The target was a DUF3718 domain-containing protein from Pseudidiomarina, possibly just one domain of it. The site was a largely helical surface that mixed exposed leucines with acidic and other polar side chains, and the binder was a 116-residue nanobody. All structures and binding outcomes here were computed, not measured.

Target sequence: MLFWGSKSTSALAIVFISFVLMSYTAPSHAQYRANGDDLALLFCSYVQANDSTGFRNALRDLRLRLRDIYPRVRCNGSSMIQFSASSNAYDIGRFIAHSVLIDDLYSSGDIAWVKNQEPTHPIAEVVRARSQAARSDR

Starting nanobody: EVQLVESGGGQVETGGSLRLSCQASGSLSAFFAFAWFRQRPGKEREFVATILQSSGSTTYGSSVKGRFTISRDNAKSTVYLQMNSLKPEDTAVYYCYALRGWRASWGQGTQVTVSS

The predicted pose of the binder on its target:
């Protein structure tokens, strides 16, 4: 029974030791690193929360534009537009759909995705309108 | 390379409170954002809360909004998660996340168990 003045750090040491032993069964840490984009987790979190203001604030604070991140950010394998739809995040989903470059809508699979959506889907309507306007300008 | 060390996890009864701490080995000013994520048994990892370092702006997951508060103490290089009105559904491993550039540092996780 060893109780002396270093006890103040024993909670951290016990937690650290326990975590190390528990983490031997946790392949989820490898999955994080395999996806490799911790910045994406932040933006996916704003999308899931339907927080358009927080999303814009994060872009500003990081000095990023939506075009700088949209092609590389995948949320559970989906684009941020598609993820906003599955999350019922209509405010941020419409904002992103209005703001994304038209070429990125094509390359991210959003135009193809829209074909399987209801005609009145609030986010898909925006993507369809963007696509239709782009064809008219050709 | 910045190390993050979580503490404050443990067992608590339904309705109780816990405060998680995440101490960084360097200044918090080196980071753009901090967050807490959790992984409940048999579930995918989920977002809990984030705080932007510059503005202090916070965002919460819908399941914790109104019950949890993220904060930081720059002088102690520590990020906190105050968890109130805890429910059995809050039982999870909680991970600290600190974004610098394009990559984040992650804590090793701390177990929170909420008993009925």
């Amino acid at each position: 029974m060893l109780f002396w003045g270093s006890k103040s750090t024993s909670a951290l040491a016990i937690v650290f030791i326990s975590f190390v032993l528990m983490s031997y069964t946790a392949p989820s840490h490898a999955q994080y690193r395999a996806n490799g984009d911790d910045l994406a987790l932040l933006f996916c979190s704003y999308v899931q929360a339907n927080d358009s203001t927080g999303f814009r604030n994060a872009l500003r604070d990081l000095r990023l534009r939506l075009r700088d991140i949209y092609p590389r950010v995948r949320c559970n394998g989906s684009s941020m537009i598609q993820f906003s739809a599955s999350s019922n995040a209509y405010d941020i989903g419409r904002f992103i759909a209005h703001s994304v470059l038209i070429d990125d809508l094509y390359s991210s699979g959003d135009i193809a995705w829209v074909k399987n959506q209801e005609p009145t889907h609030p986010i898909a309507e925006v993507v369809r309108a963007r696509s239709q306007a782009a064809r008219s300008d050709r | 390379e910045v190390q993050l060390v979580e503490s404050g996890g443990g067992q608590v009864e339904t309705g109780g409170s816990l405060r998680l701490s995440c101490q960084a080995s360097g200044s918090l000013s080196a980071f753009f954002a901090f967050a807490w994520f959790r992984q409940r048994p048999g579930k995918e990892r989920e977002f809990v809360a984030t705080i932007l370092q510059s503005s202090g702006s916070t965002t919460y997951g819908s399941s914790v909004k109104g019950r949890f508060t993220i904060s930081r103490d720059n002088a102690k290089s520590t990020v906190y998660l105050q968890m109130n009105s805890l429910k059995p559904e809050d039982t999870a491993v909680y991970y600290c996340y600190a974004l610098r550039g394009w990559r984040a540092s992650w804590g090793q996780g701390t177990q929170v168990t909420v008993s009925s």

Numbering is sequential along each chain and follows no antibody scheme. In the starting model, the binder's CDR3 lay against target Asp38 and Leu39, CDR1 met target Leu42 and Leu62, and CDR2 reached target Tyr46, Asp51 and Asn57. The framework took part too, notably through Phe47 and Trp106. Each trial made one mutation in the template, meaning the best design up to that point.

The first trial put asparagine in place of Tyr97, in CDR3. By the model's reckoning, this variant was a far weaker binder than the template. The tyrosine had rested against target Asp38 and hydrogen-bonded to its backbone, whereas the asparagine only grazed target Leu41. The binder shifted, and its Ala33 came away from target Leu42. Asparagine can form hydrogen bonds too, but it was presumably too short to reach where the tyrosine hydroxyl had been.

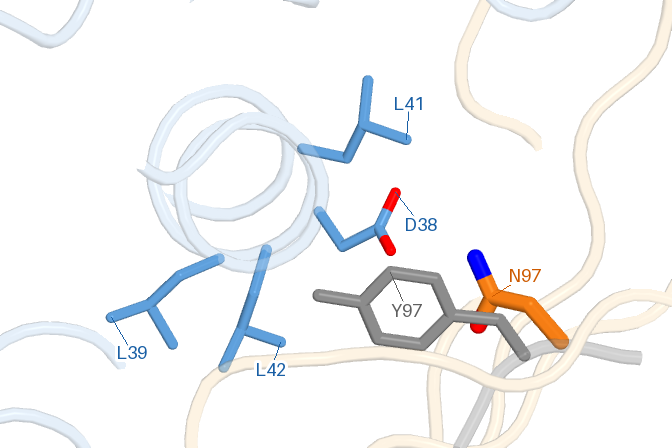
Asparagine (orange) in place of Tyr97 (gray), with target Asp38, Leu39, Leu41 and Leu42 in blue. Throughout, dashed lines are the polar contacts of just the one model drawn; the text counts only contacts that most of the models share.

The binder with methionine in place of Leu52, in CDR2, was predicted to underperform the template by a wide margin. The leucine had packed against target Asn57. The variant could not be placed reliably on the target, so there were no new contacts to inspect. Methionine is also hydrophobic, which suggested that its longer, more flexible chain was the trouble.

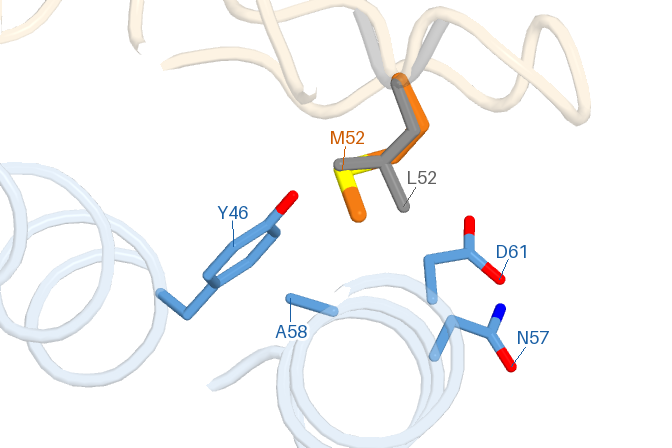
Methionine in place of Leu52, laid onto the template's pose, with target Tyr46, Asn57, Ala58 and Asp61.

As I read the prediction, leucine in place of Trp102, in CDR3, was a loss for binding. The indole had spanned target Leu39, Leu64 and Arg72, and of these the leucine kept only Leu39. The pose moved, costing binder Thr50 its packing against target Tyr46 and binder Tyr97 its packing against target Asp38. A broad ring can lie against both leucine and arginine side chains, and the smaller residue apparently could not cover that ground.

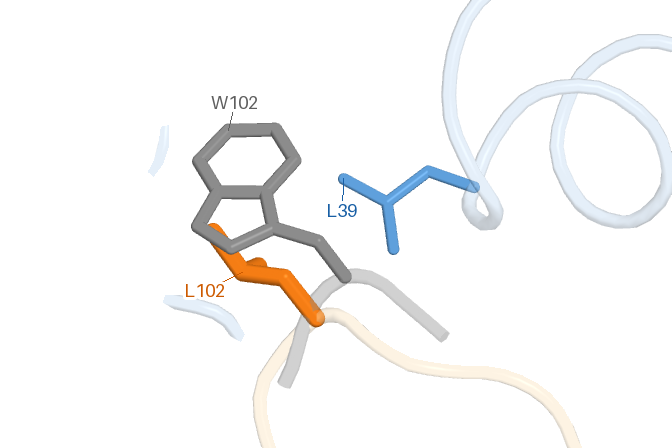
Leucine in place of Trp102 beside target Leu39, with the template laid onto the new pose.

With tyrosine in place of Leu52, the nanobody probably bound much worse, going by the model. The leucine's contact with target Asn57 gave way to no dependable arrangement of the two proteins. My inference was that a long, rigid ring did not fit where this part of CDR2 met the target helix, whatever its hydroxyl might have offered the polar residues there.

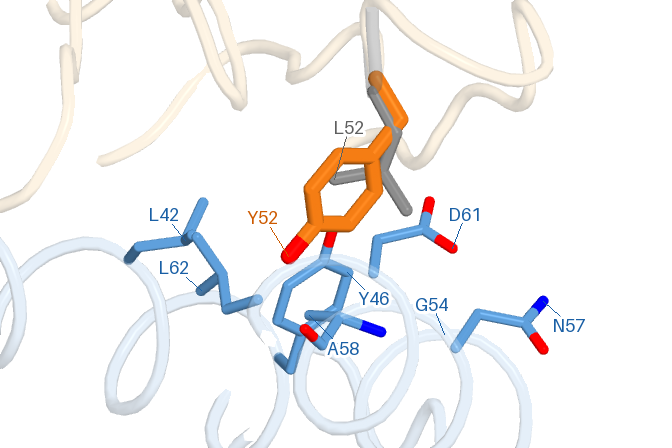
Tyrosine in place of Leu52, laid onto the template's pose, with target residues including Tyr46, Asn57, Ala58 and Asp61.

Histidine in place of Ala104, in CDR3, left the nanobody a far weaker predicted binder. The alanine had sat against target Asp38 while its backbone hydrogen-bonded to the same residue. With histidine, the model found no convincing way to dock. A backbone hydrogen bond requires the main chain to come close, and a methyl group plausibly allowed an approach that an imidazole ring obstructed.

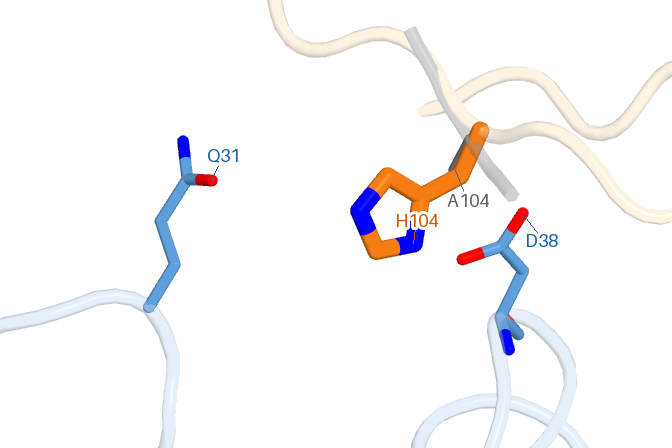
Histidine in place of Ala104, with target Gln31 and Asp38.

For phenylalanine in place of Leu52, computed binding to the target was much lower. Where leucine had leaned on target Asn57, the variant gave no trustworthy complex. Since phenylalanine fared like tyrosine, the hydroxyl was unlikely to have been the problem, and the bulk or flatness of the ring was the better suspect.

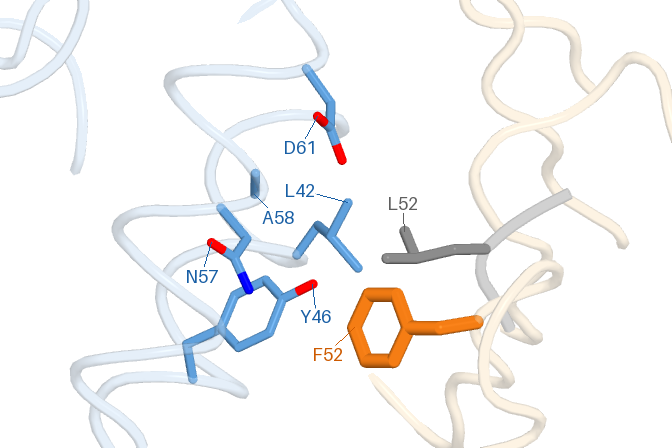
Phenylalanine in place of Leu52, with target Leu42, Tyr46, Asn57, Ala58 and Asp61.

Asparagine in place of Leu52 gave, in the model's estimate, a weaker binder than the template. The packing against target Asn57 was lost, the pose shifted, and the new side chain merely brushed target Asp61. Still, the penalty was smaller than with methionine or the aromatics. Asparagine has roughly leucine's size and branches at the same carbon, so it may have preserved some of the fit while lacking the hydrophobic surface.

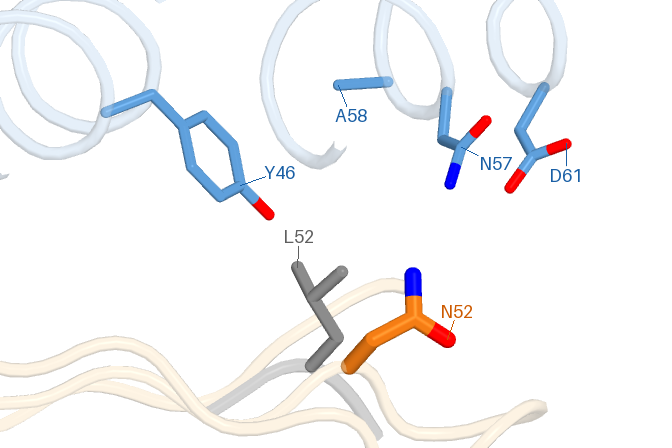
Asparagine in place of Leu52, with target Tyr46, Asn57, Ala58 and Asp61.

The binder with arginine in place of Leu99, in CDR3, was predicted to fall far short of the template. The leucine had lain against target Asp38 and Leu39, and the variant's position on the target was too uncertain to interpret. A positive charge near an aspartate can look attractive, but Asp38 was already hydrogen-bonded to binder Tyr97, Ala104 and Trp106. A long, charged side chain may have disturbed that arrangement while making a poor neighbour for target Leu39.

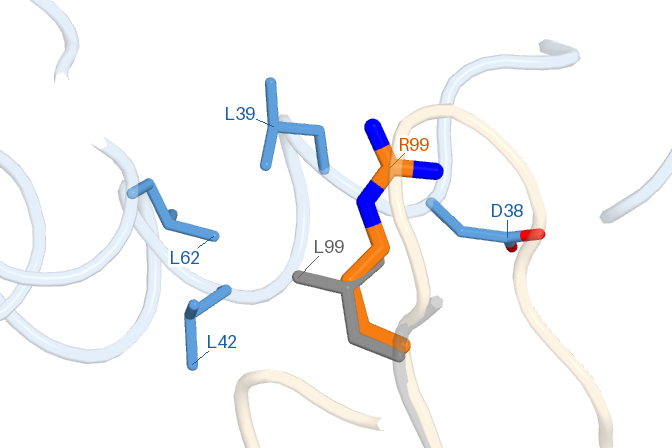
Arginine in place of Leu99, laid onto the template's pose, with target Asp38, Leu39, Leu42 and Leu62.

The way I saw it, tyrosine in place of Ser54, in CDR2, was a gain for predicted binding. The serine had scarcely reached target Asp61, whereas the tyrosine packed against it. The pose adjusted, so that binder Ser55 hydrogen-bonded to target Asp61, binder Ser57 hydrogen-bonded to target Asn57, and binder Thr50 met target Leu42. In exchange, binder Ala33 left target Leu42 and binder Trp102 left target Leu64. The ring seemed to seat CDR2 more fully along the helix, bringing its small polar neighbours into range. This variant became the template.

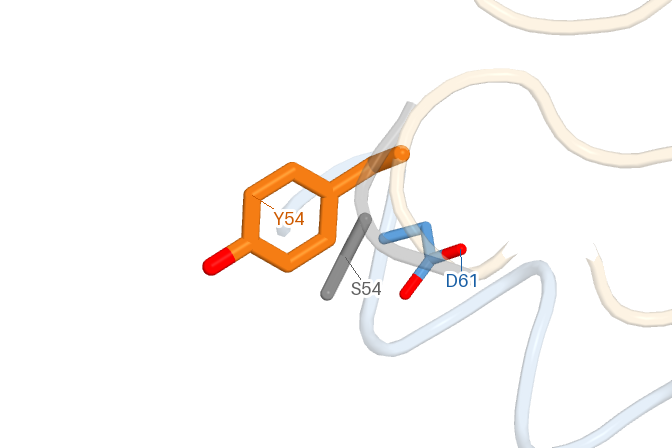
Tyrosine in place of Ser54, with target Asp61.

With glutamine in place of Trp102, the nanobody was expected to bind much worse than the new template. The tryptophan had packed against target Leu39 and Arg72; glutamine kept the Leu39 contact and hydrogen-bonded to Arg72. That looked reasonable locally, but the binder moved, its Thr50 lost target Leu42, and its Tyr54 and Ser55 lost their hold on target Asp61. The new hydrogen bond apparently could not repay what was undone in CDR2.

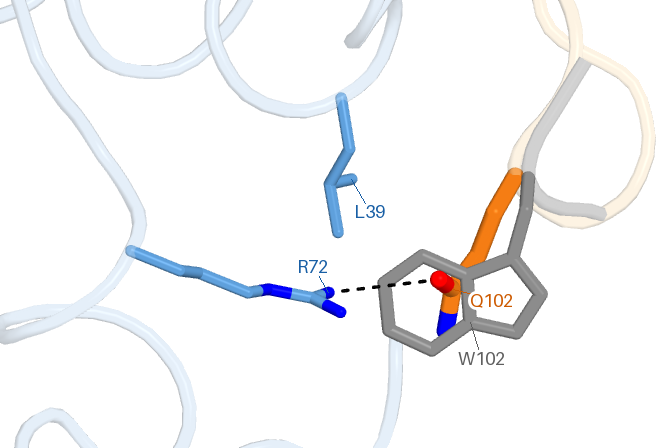
Glutamine in place of Trp102 beside target Leu39 and Arg72, with the template laid onto the new pose.

Leucine in place of Trp102, this time alongside Tyr54, left a far weaker binder in the model. Packing against target Leu39 and Arg72 dwindled to glancing contact with target Leu39, Leu62 and Leu64. Binder Ala33 and Leu99 picked up target Leu42 and Leu62, respectively, but the hydrogen bonds from binder Ser55 and Ser57 disappeared, as did the contact of binder Thr50 with target Tyr46. I took this to mean that the indole helped set the orientation of the whole nanobody.

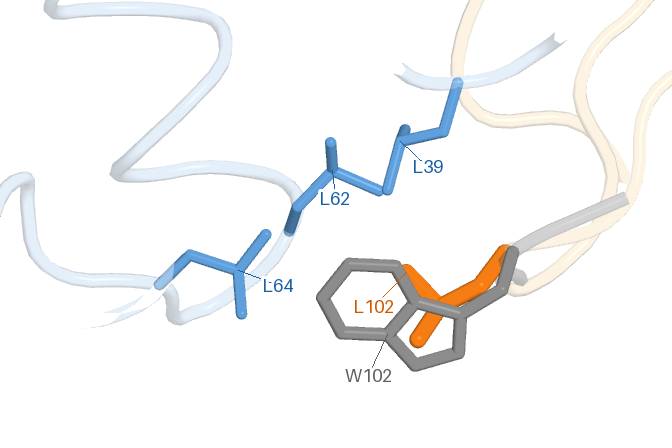
Leucine in place of Trp102 beside target Leu39, Leu62 and Leu64, with the template laid onto the new pose.

For glycine in place of Leu52, predicted binding was sharply lower. In this template the leucine packed against target Asn57 and Ala58, and glycine made no consistent contact at all. Binder Trp102 regained target Leu64, but binder Thr50 lost target Leu42, and binder Leu99 lost target Asp38 and Leu39. Removing the side chain probably left a gap and loosened the loop, with effects reaching as far as CDR3.

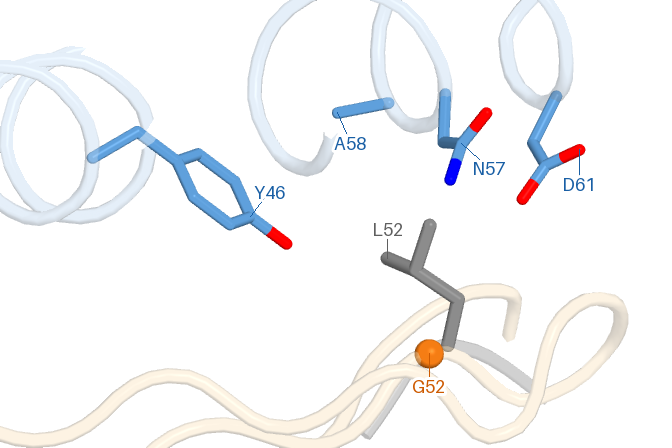
Glycine in place of Leu52, with target Tyr46, Asn57, Ala58 and Asp61.

Threonine in place of Ser55, in CDR2, was by the model's reckoning a much weaker binder than the template. The serine had hydrogen-bonded to target Asp61, and although threonine retains a hydroxyl, no credible pose emerged. The extra methyl might have crowded the contact or altered the turn, but there were no new contacts to explain so large an effect.

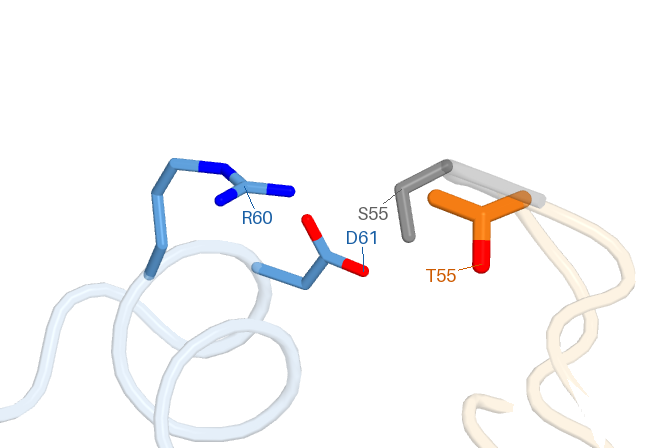
Threonine in place of Ser55, with target Arg60 and Asp61.

The binder with phenylalanine in place of Tyr54 underperformed the template in the prediction. Its ring still lay against target Asp61, though binder Thr50 no longer packed against target Leu42. The tyrosine had shown no hydrogen bond to the target, so the contacts explained this only in part. A ring bearing a polar group may simply be more comfortable beside a carboxylate.

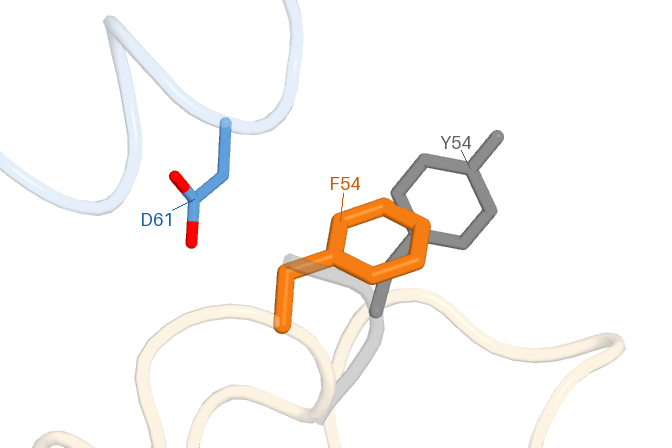
Phenylalanine in place of Tyr54, with target Asp61.

On my reading of the model, histidine in place of Phe32, in CDR1, was a gain for binding. Both rings packed against target Leu62, and the contacts did not reveal why histidine was preferred. Perhaps a smaller, more polar ring was better suited to a leucine that lay next to the acidic target Asp61. The mutation was carried forward, joining Tyr54 in the template.

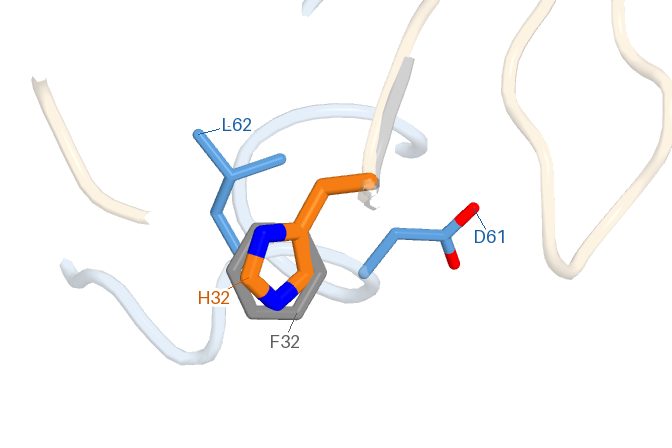
Histidine in place of Phe32 beside target Asp61 and Leu62, with the previous template laid onto the new pose.

With tryptophan in place of Tyr54, the nanobody probably bound about as well as the template, according to the prediction. The indole packed against target Asp61 as the phenol had. Both are aromatic and carry a hydrogen-bond donor, which fitted the idea that this position preferred a ring with some polarity and had room for a large one. The template kept its tyrosine.

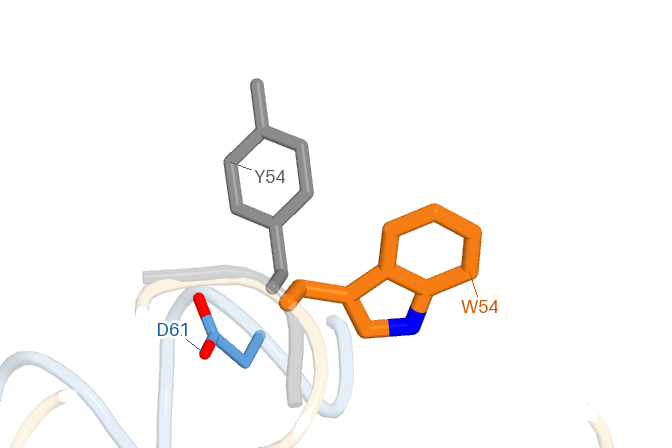
Tryptophan in place of Tyr54, with target Asp61.

The best design overall thus carried histidine in place of Phe32 and tyrosine in place of Ser54. It was predicted to bind far better than the starting nanobody, and its interface was modelled with confidence.

Final nanobody: EVQLVESGGGQVETGGSLRLSCQASGSLSAFHAFAWFRQRPGKEREFVATILQYSGSTTYGSSVKGRFTISRDNAKSTVYLQMNSLKPEDTAVYYCYALRGWRASWGQGTQVTVSS

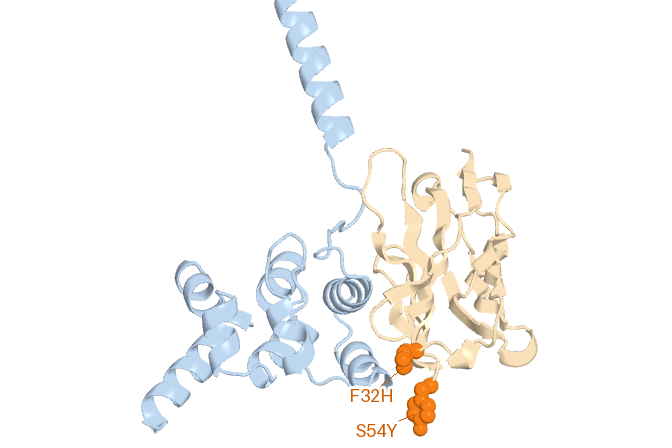
The whole final complex, with the target in pale blue, the binder in pale orange, and the binder's His32 and Tyr54 side chains as orange spheres.

Taken together, the predictions favored a binder that held two helical patches of the target at once. Around target Asp38 and Leu39, they favored the reach of binder Tyr97, a hydrophobic Leu99, a broad Trp102 and a small Ala104 whose backbone could approach the aspartate. Trp102 retained only its Leu39 contact in the final model, yet every replacement tried had lowered predicted binding. Along target Asn57 to Leu62, they favored leucine at binder position 52, tyrosine or tryptophan at 54, serine at 55, and histidine over phenylalanine at 32. Binder Thr50, Ser57, Thr59 and framework residues such as Phe47 and Trp106 also made contacts, but were never varied.

The changes to avoid, on these predictions, were shortening Tyr97 or Trp102, adding bulk at Ala104 or Ser55, putting arginine at position 99, and departing from leucine's shape or hydrophobicity at 52. What the model favored was leaving those residues intact and presenting partly polar rings to target Asp61 and Leu62.